The target is a Uma2 family endonuclease from Gammaproteobacteria.

Target sequence: MGLALKDTQHHCYGDYPAWPDDMRYELIDGNAYAMSPAPDLTHQDVAGEIYLQARLVLKGKSCRAFIAPVDVRLPKQNEADESIDTVVQPDVLVVCDSSKLDRRGVRGAPDWIVEVLSPSTAGHDQIRKQNLYERHGVKEYWVAG

Starting minibinder: MNLPAYLVVVILFLRALITDDPAEERRLFEEFFAVFEEYFGPPGITVDEVIRRRAAGEPVHRTFEDKDR

Predicted complex (target, then binder):
């Protein structure tokens, strides 16, 4: 999770096309956070190895693994995609319900989310993410690092 | 991070996630917890409680830190 934007507007997924193309963002309850710069090679190696092992274990099974960047839209109800105010980009995830997958990414709670910490992001957004994932029904959330 | 140990617990967890055999699920989580405790310290939850939460749809979350760091 990156630095919060300094505005008070409530943002939704529908706002994304109007945002600068050179940054990726997460939304948490309508608050936009700019993603940190590209993680270092150590972060990439860790996330990549987790993803590789997940893909190997899940080969031929209904659960599927993905690696960032992937938008995960977390609706609170049945709102349309453009009205969703919570959109995250986990490092690695597994989704076992294929009805949650579409061409835009994932809609609804993954079964497993892993976030790999970097030295620059360690510690300051984890409690918020834990609470967010619990209330949206993410069954398993791991913080690696 | 002890990446080799971390990947072992990833494999064990995912195998437990996808199995439809309750005995295999328990065995995999027992092995997961043994490895977790050796390399990452006390898991803070029991195998019985993880299995209960998964059956009830209740969340489980974990923070991984190397035992020696």
């Amino acid at each position: 999770m990156g630095l919060a934007l300094k505005d008070t507007q409530h943002h939704c997924y529908g706002d994304y096309p109007a945002w600068p193309d050179d940054m990726r963002y997460e939304l948490i309850d309508g608050n936009a956070y700019a993603m940190s710069p590209a993680p270092d090679l150590t972060h990439q190696d860790v996330a990549g190895e987790i993803y590789l092992q997940a893909r190997l274990v899940l080969k031929g099974k209904s659960c599927r693994a993905f690696i960032a960047p992937v938008d995960v839209r977390l609706p609170k109800q049945n709102e349309a995609d453009e009205s969703i105010d919570t959109v995250v980009q986990p490092d690695v995830l597994v989704v076992c319900d294929s009805s949650k997958l579409d061409r835009r990414g994932v809609r609804g709670a993954p079964d497993w989310i892993v976030e790999v910490l970097s030295p620059s992001t360690a510690g300051h957004d984890q409690i918020r993410k834990q609470n967010l994932y619990e209330r949206h029904g993410v069954k398993e959330y791991w913080v690696a690092g | 991070m002890n990446l080799p140990a971390y990947l072992v617990v990833v494999i064990l967890f995912l195998r437990a996630l996808i199995t439809d055999d309750p005995a295999e699920e328990r065995r995999l989580f027992e092995e997961f917890f043994a490895v977790f405790e050796e390399y990452f310290g006390p898991p803070g939850i029991t195998v019985d409680e993880v299995i209960r939460r998964r059956a009830a749809g209740e969340p489980v979350h974990r923070t991984f830190e190397d035992k020696d760091r």

All the structures and effects on binding described here were predicted by computer, and none was measured at the bench.

## Leu7Gln and Pro59Ala

We began with Leu7Gln and Pro59Ala. Leu7, in the binder's first helix, lay against the target's Glu49, Ile50 and Gln53, while Pro59, in a loop, touched the target's Glu134.

The modelled interface improved, and this variant became the parent. Gln7 kept Glu49 and Gln53 but let go of Ile50, and Ala59 still touched Glu134. Glutamine may suit those polar neighbours better than leucine, though this pair alone could not assign the credit.

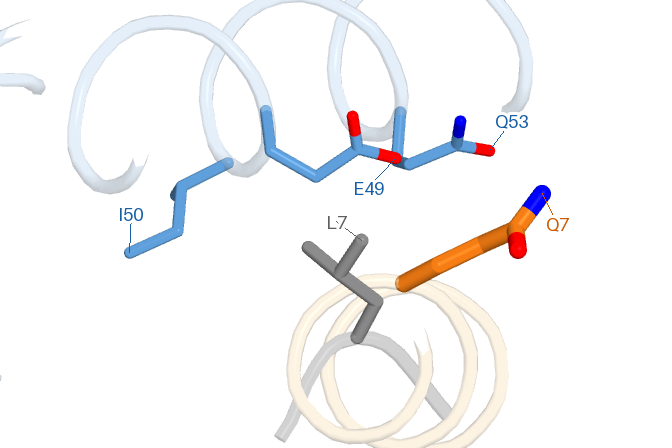
Leu7Gln beside the target's Glu49, Ile50 and Gln53, with the old side chain gray, the new one orange and target residues blue. In every panel, a dashed line is a polar contact in that particular model; the text follows the consensus of the predictions, so the two can differ.

## Thr63Val and Phe64Tyr

Thr63Val and Phe64Tyr came next, in the binder's strand. Thr63 only grazed the target's Gln126 and Val143. Phe64 rested on the target's Trp142 and Ala144 and made a backbone hydrogen bond to Val143.

Together they were predicted to weaken binding greatly. Val63 remained peripheral, but Tyr64 kept only Trp142, and the binder's Val60 lost its backbone bond to the target's Tyr141. The pairing between binder and target strands had apparently loosened.

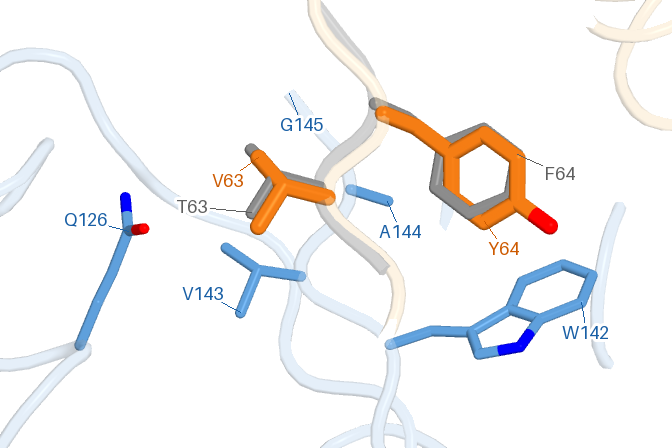
Phe64Tyr and Thr63Val with the target's Gln126 and Trp142 to Gly145.

## Leu3Ala

Leu3Ala shortened a side chain early in the first helix that covered the target's Asp45, Val46 and Glu49.

The modelled interface deteriorated. Ala3 scarcely reached Glu49, so leucine's length was probably needed to cover this stretch of target helix.

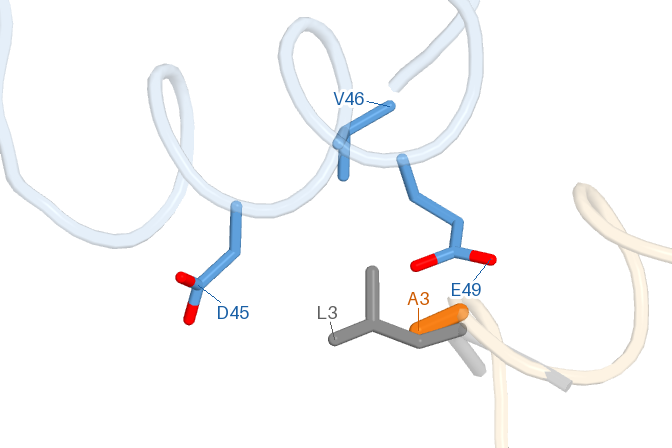
Leu3Ala near the target's Asp45, Val46 and Glu49.

## Arg15Tyr and Glu58Tyr

Arg15Tyr and Glu58Tyr sat at the margins. The binder's Arg15 brushed the target's Val57, and its Glu58 brushed the target's Lys139.

Predicted binding fell sharply. Tyr15 settled against Val57, while Tyr58 hardly met Lys139. These contacts did not explain the loss.

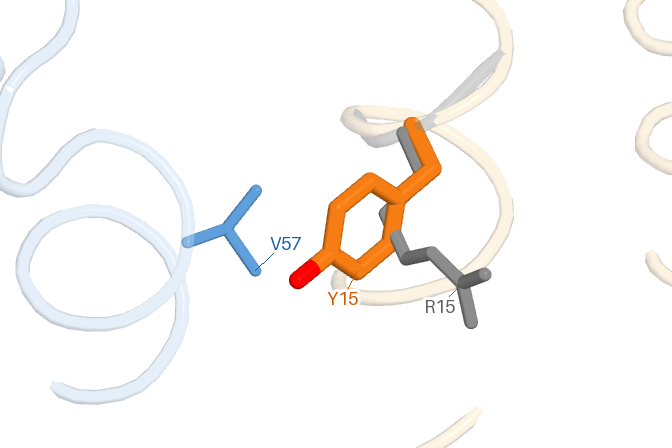
Arg15Tyr beside the target's Val57.

## Gln7Leu and Arg62Phe

This variant combined Gln7Leu with Arg62Phe. Gln7 touched the target's Glu49 and Gln53. Arg62, in the strand, formed a salt bridge with the target's Glu140, lay on Trp142 and made backbone hydrogen bonds to Tyr141 and Val143.

The pair was predicted to weaken binding. Leu7 regained Ile50, but Phe62 held only Trp142, without the salt bridge or backbone bonds. Poorer strand pairing was a plausible cause, though the return to leucine may have contributed.

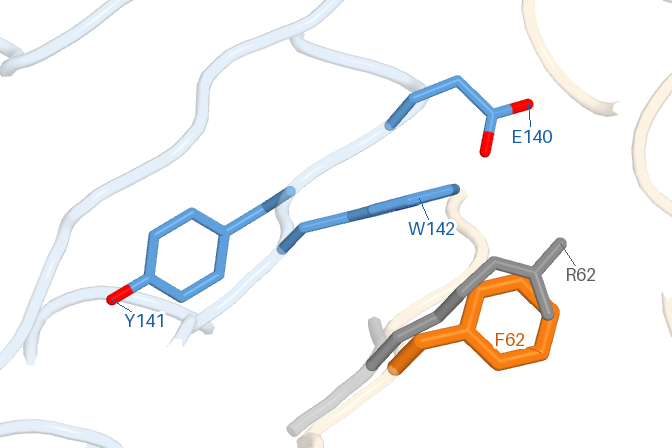
Arg62Phe with the target's Glu140, Tyr141 and Trp142.

## Val60Lys

Now consider Val60Lys. The binder's Val60 touched the target's Glu140, and its backbone hydrogen-bonded to Lys139 and Tyr141.

Here the modelled interface deteriorated badly. Lys60 still touched Glu140 but formed no salt bridge, and the backbone bonds disappeared. Valine branches close to the backbone and favors a strand shape, which flexible lysine probably held less well.

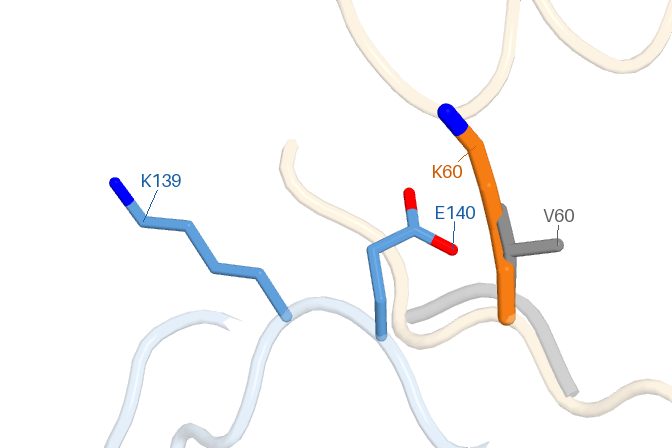
Val60Lys beside the target's Lys139 and Glu140.

## Met1Tyr

Met1Tyr changed the binder's first residue, which rested on the target's Asp45.

The replacement was predicted to weaken binding. Tyr1 lay on Thr42 and Val46 instead. Far away, the binder's Ala59 left the target's Glu134, and its His61 lost a hydrogen bond to the target's Gln130. The ring may have nudged the whole binder.

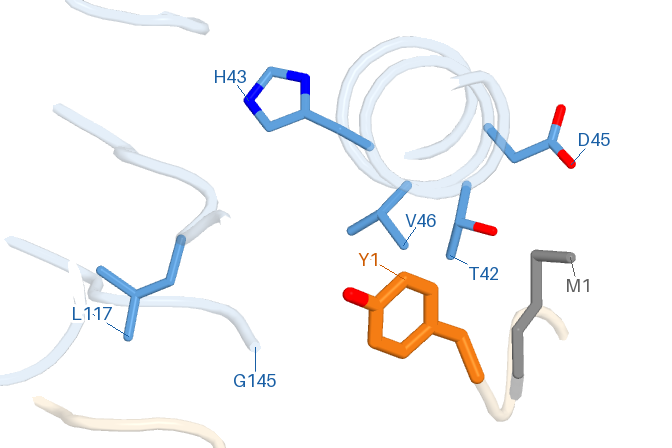
Met1Tyr among the target's Thr42, His43, Asp45, Val46, Leu117 and Gly145.

## His61Asp

His61Asp altered a strand residue that hydrogen-bonded to the target's Gln130 and lay against both Gln130 and Tyr141.

Predicted binding weakened. Asp61 kept those contacts, but brought a negative charge close to the target's Glu134, making repulsion the likely cost.

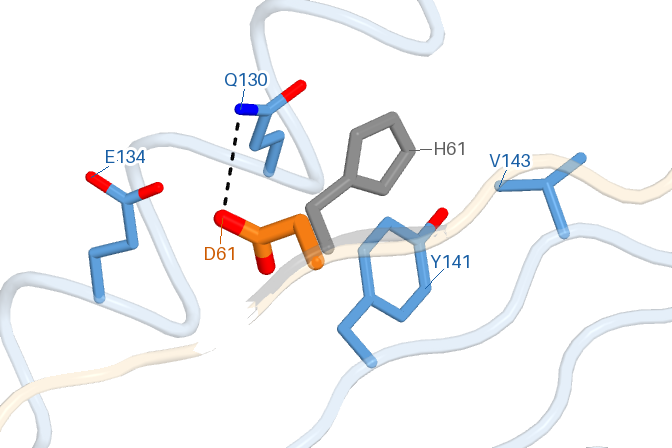
His61Asp with the target's Gln130, Glu134, Tyr141 and Val143.

## Ala59Pro

Ala59Pro restored the original loop residue where alanine touched the target's Glu134.

The modelled interface was essentially unchanged, and the parent stayed. Proline touched Glu134 too. Looking back, this suggested that Leu7Gln had supplied most of the first variant's gain.

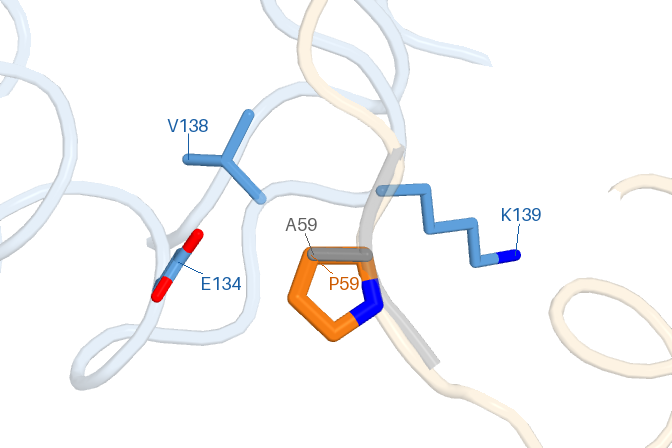
Ala59Pro near the target's Glu134, Val138 and Lys139.

## Met1Ser and Phe13Leu

Met1Ser and Phe13Leu both reduced side chains. Met1 touched the target's Asp45, while Phe13, in the first helix, spanned the target's Trp112, Glu140 and Trp142.

This combination was predicted to weaken binding substantially. Ser1 merely skimmed Val46, and Leu13 kept the tryptophans but lost Glu140. The binder's Tyr6 also lost its hydrogen bond to the backbone of the target's Gly145. Either replacement could have left too little surface covered.

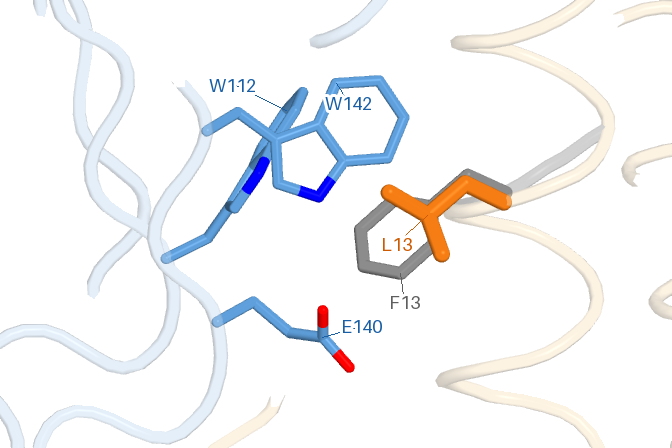
Phe13Leu with the target's Trp112, Glu140 and Trp142.

## Leu14Glu and Val60Ala

Leu14Glu and Val60Ala involved helix and strand together. Leu14 sat against the target's Ala54, Val57 and Trp112. Val60 touched the target's Glu140 and made backbone bonds to Lys139 and Tyr141.

The modelled interface deteriorated severely, and the binder could no longer be placed reliably, so there were no new contacts to read. A charge in a hydrophobic patch and a poorer strand former were both reasonable suspects.

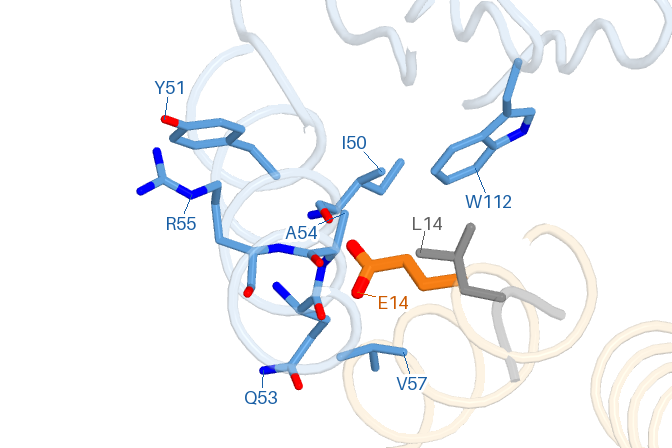
Leu14Glu, with the variant laid onto the parent's pose, near target residues including Ala54, Val57 and Trp112.

## Ile11Val and Leu14Ile

Ile11Val and Leu14Ile lay a helical turn apart. Ile11 touched the target's Gln53 and Val57, and Leu14 touched its Ala54, Val57 and Trp112.

The pair was predicted to strengthen binding, and both replacements passed into the new parent. Val11 kept only Val57, while Ile14 retained leucine's partners and added the target's Leu58. The reshaped hydrophobic surface probably fitted more closely, although neither replacement was tested alone.

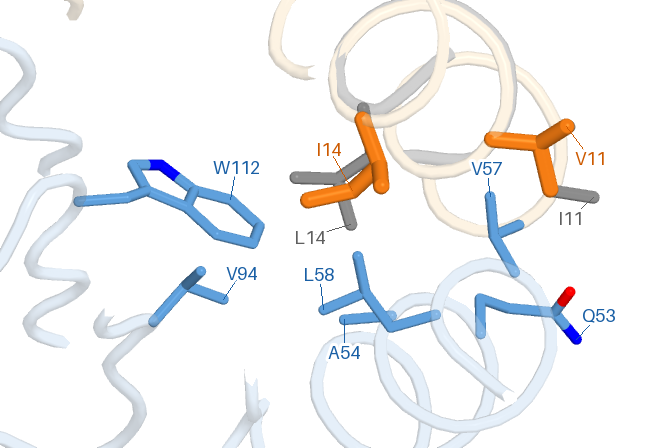
Leu14Ile and Ile11Val with the target's Gln53, Ala54, Val57, Leu58, Val94 and Trp112.

## Val9Ala and His61Arg

Next came Val9Ala and His61Arg. Val9, in the first helix, leaned on the target's Trp142. His61 lay against the target's Gln130 and Tyr141, hydrogen-bonding to the former.

The modelled interface deteriorated. Ala9 nearly lost touch with Trp142, and Arg61 kept its neighbours but not the hydrogen bond. Either loss might have accounted for the decline.

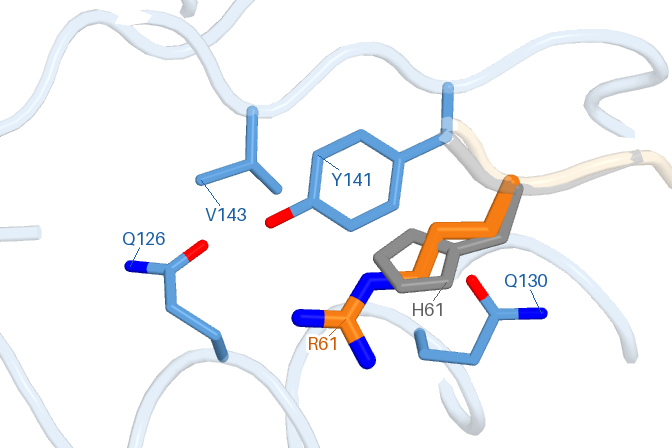
His61Arg with the target's Gln126, Gln130, Tyr141 and Val143.

## Arg62Tyr

Arg62Tyr returned us to the strand residue that formed a salt bridge with the target's Glu140, rested on Trp142 and made backbone bonds to Tyr141 and Val143.

Tyrosine was predicted to strengthen binding, and this variant became the parent. Unlike Phe62 earlier, Tyr62 preserved the backbone bonds as well as the Trp142 contact. The binder's Arg54 took over the salt bridge to Glu140, and its Gly57 and Ala59 engaged the target's Lys139. That rearrangement probably helped, and an aromatic ring was evidently acceptable here when strand pairing survived.

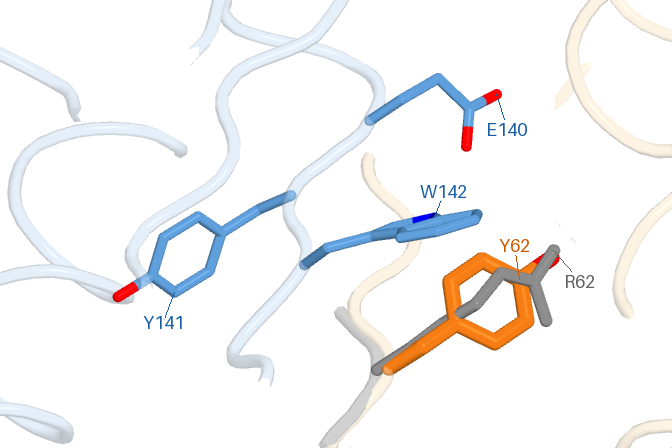
Arg62Tyr beside the target's Glu140, Tyr141 and Trp142.

## Arg15Phe and Leu17Met

Arg15Phe and Leu17Met lay late in the first helix. Arg15 had only a glancing contact with the target's Val57, and Leu17 touched the target's Glu140.

Predicted binding held about level, so the parent was retained. Phe15 rested on Val57, and Met17 switched to Trp112. This edge seemed tolerant, unless opposing effects cancelled.

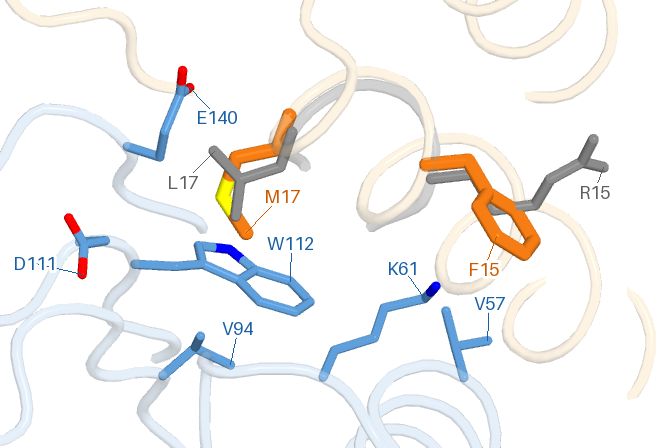
Leu17Met and Arg15Phe near target residues including Val57, Trp112 and Glu140.

## Val60Ile and Phe64Tyr

Val60Ile was paired with Phe64Tyr. Val60 made backbone bonds to the target's Lys139 and Tyr141, while Phe64 bonded likewise to Val143 and covered Trp142 and Ala144.

The modelled interface deteriorated markedly. Yet both new residues kept those contacts, and the binder's Ala59 parting from Lys139 hardly explained so large a drop. Tyr64 had now appeared in two strongly disfavored variants, casting suspicion on its hydroxyl without isolating it.

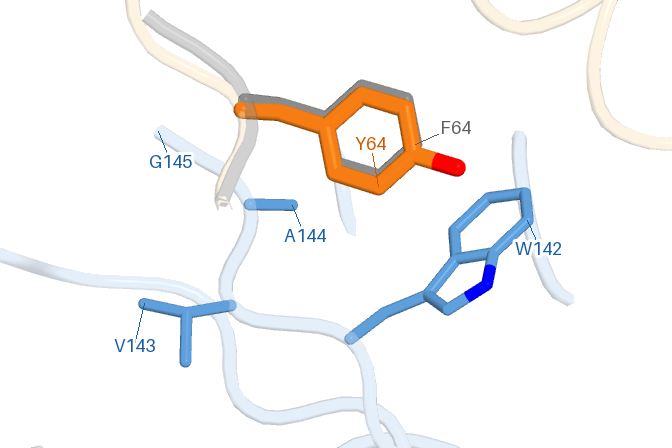
Phe64Tyr with the target's Trp142, Val143, Ala144 and Gly145.

## Phe13Leu and Gly57Asp

Here Phe13Leu accompanied Gly57Asp. Phe13 spanned the target's Trp112, Glu140 and Trp142, and the binder's Gly57, in a loop, hydrogen-bonded through its backbone to the target's Lys139.

A large loss of binding was predicted. Leu13 again fell short of Glu140. Asp57 formed a salt bridge with Lys139 in place of the backbone bond, but the binder's Arg54 lost its bridge to Glu140. The missing ring, a loop deprived of glycine's flexibility, or both could have been responsible.

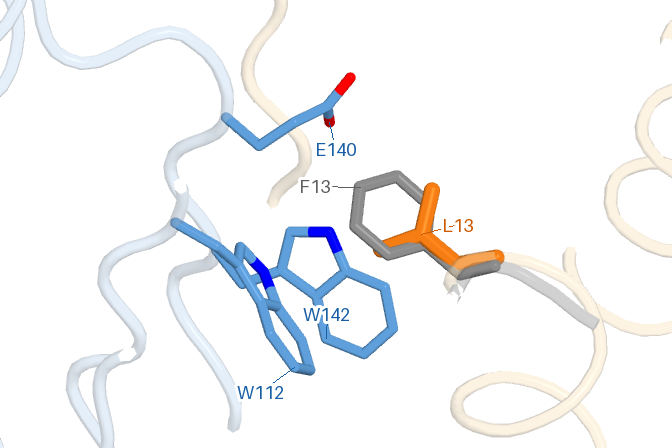
Phe13Leu against the target's Trp112, Glu140 and Trp142.

## Val10Leu

Val10Leu enlarged a first-helix residue nestled among the target's Ile50, Gln53, Ala54, Trp112 and Trp142.

This small addition was predicted to weaken binding greatly. Leu10 lost Ala54, while the binder's Met1 left the target's Thr42 and its Leu3 left Asp45 and Val46. Leucine was probably too bulky for the pocket and shifted the helix.

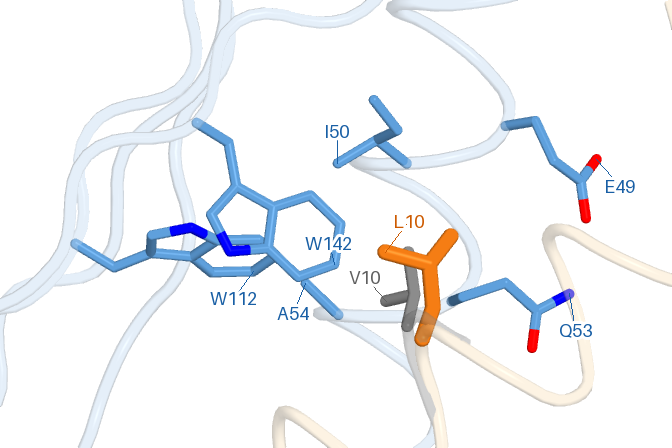
Val10Leu amid the target's Glu49, Ile50, Gln53, Ala54, Trp112 and Trp142.

## What the predictions favored

The best design was the Arg62Tyr variant, which also carried Leu7Gln, Pro59Ala, Ile11Val and Leu14Ile. Its interface was modelled with confidence, and its predicted binding was far stronger than the starting design's.

Final sequence: MNLPAYQVVVVLFIRALITDDPAEERRLFEEFFAVFEEYFGPPGITVDEVIRRRAAGEAVHYTFEDKDR

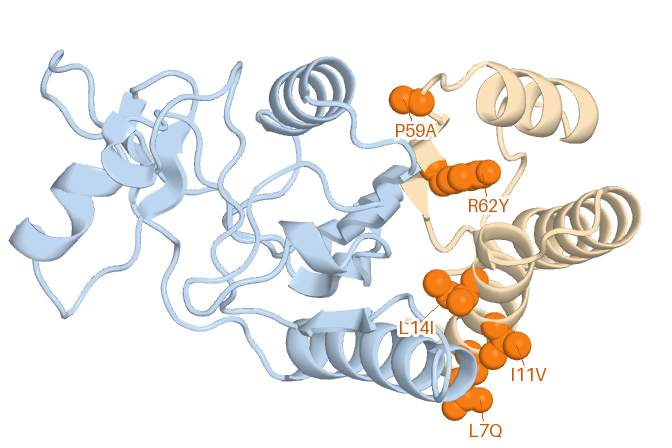
The final complex, with the target pale blue, the binder pale orange and the side chains that differ from the start as orange spheres.

So what did this target want? The predictions favored a helix with closely fitted hydrophobic side chains over the target's Ile50, Ala54, Val57, Leu58, Trp112 and Trp142. On the binder, that meant compact Val10, Val11 together with Ile14, and probably aromatic Phe13. Toward the helix's start, they favored Met1, the reach of Leu3 and polar Gln7, which finally hydrogen-bonded to the target's Glu49.

They also favored a strand paired with the target's backbone at Lys139, Tyr141 and Val143. The preferred binder residues were strand-forming Val60, hydrogen-bonding His61, and aromatic Tyr62 and Phe64 against the target's Trp142, with the binder's Arg54 supplying the positive charge for the target's Glu140.

The clearest things to avoid, by these predictions, were extra bulk at binder position 10, lysine at 60, negative charge at 61, alanine at 3 and tyrosine at 1. Leucine at 13, glutamate at 14 and tyrosine at 64 were also suspect, though each was seen only alongside another replacement.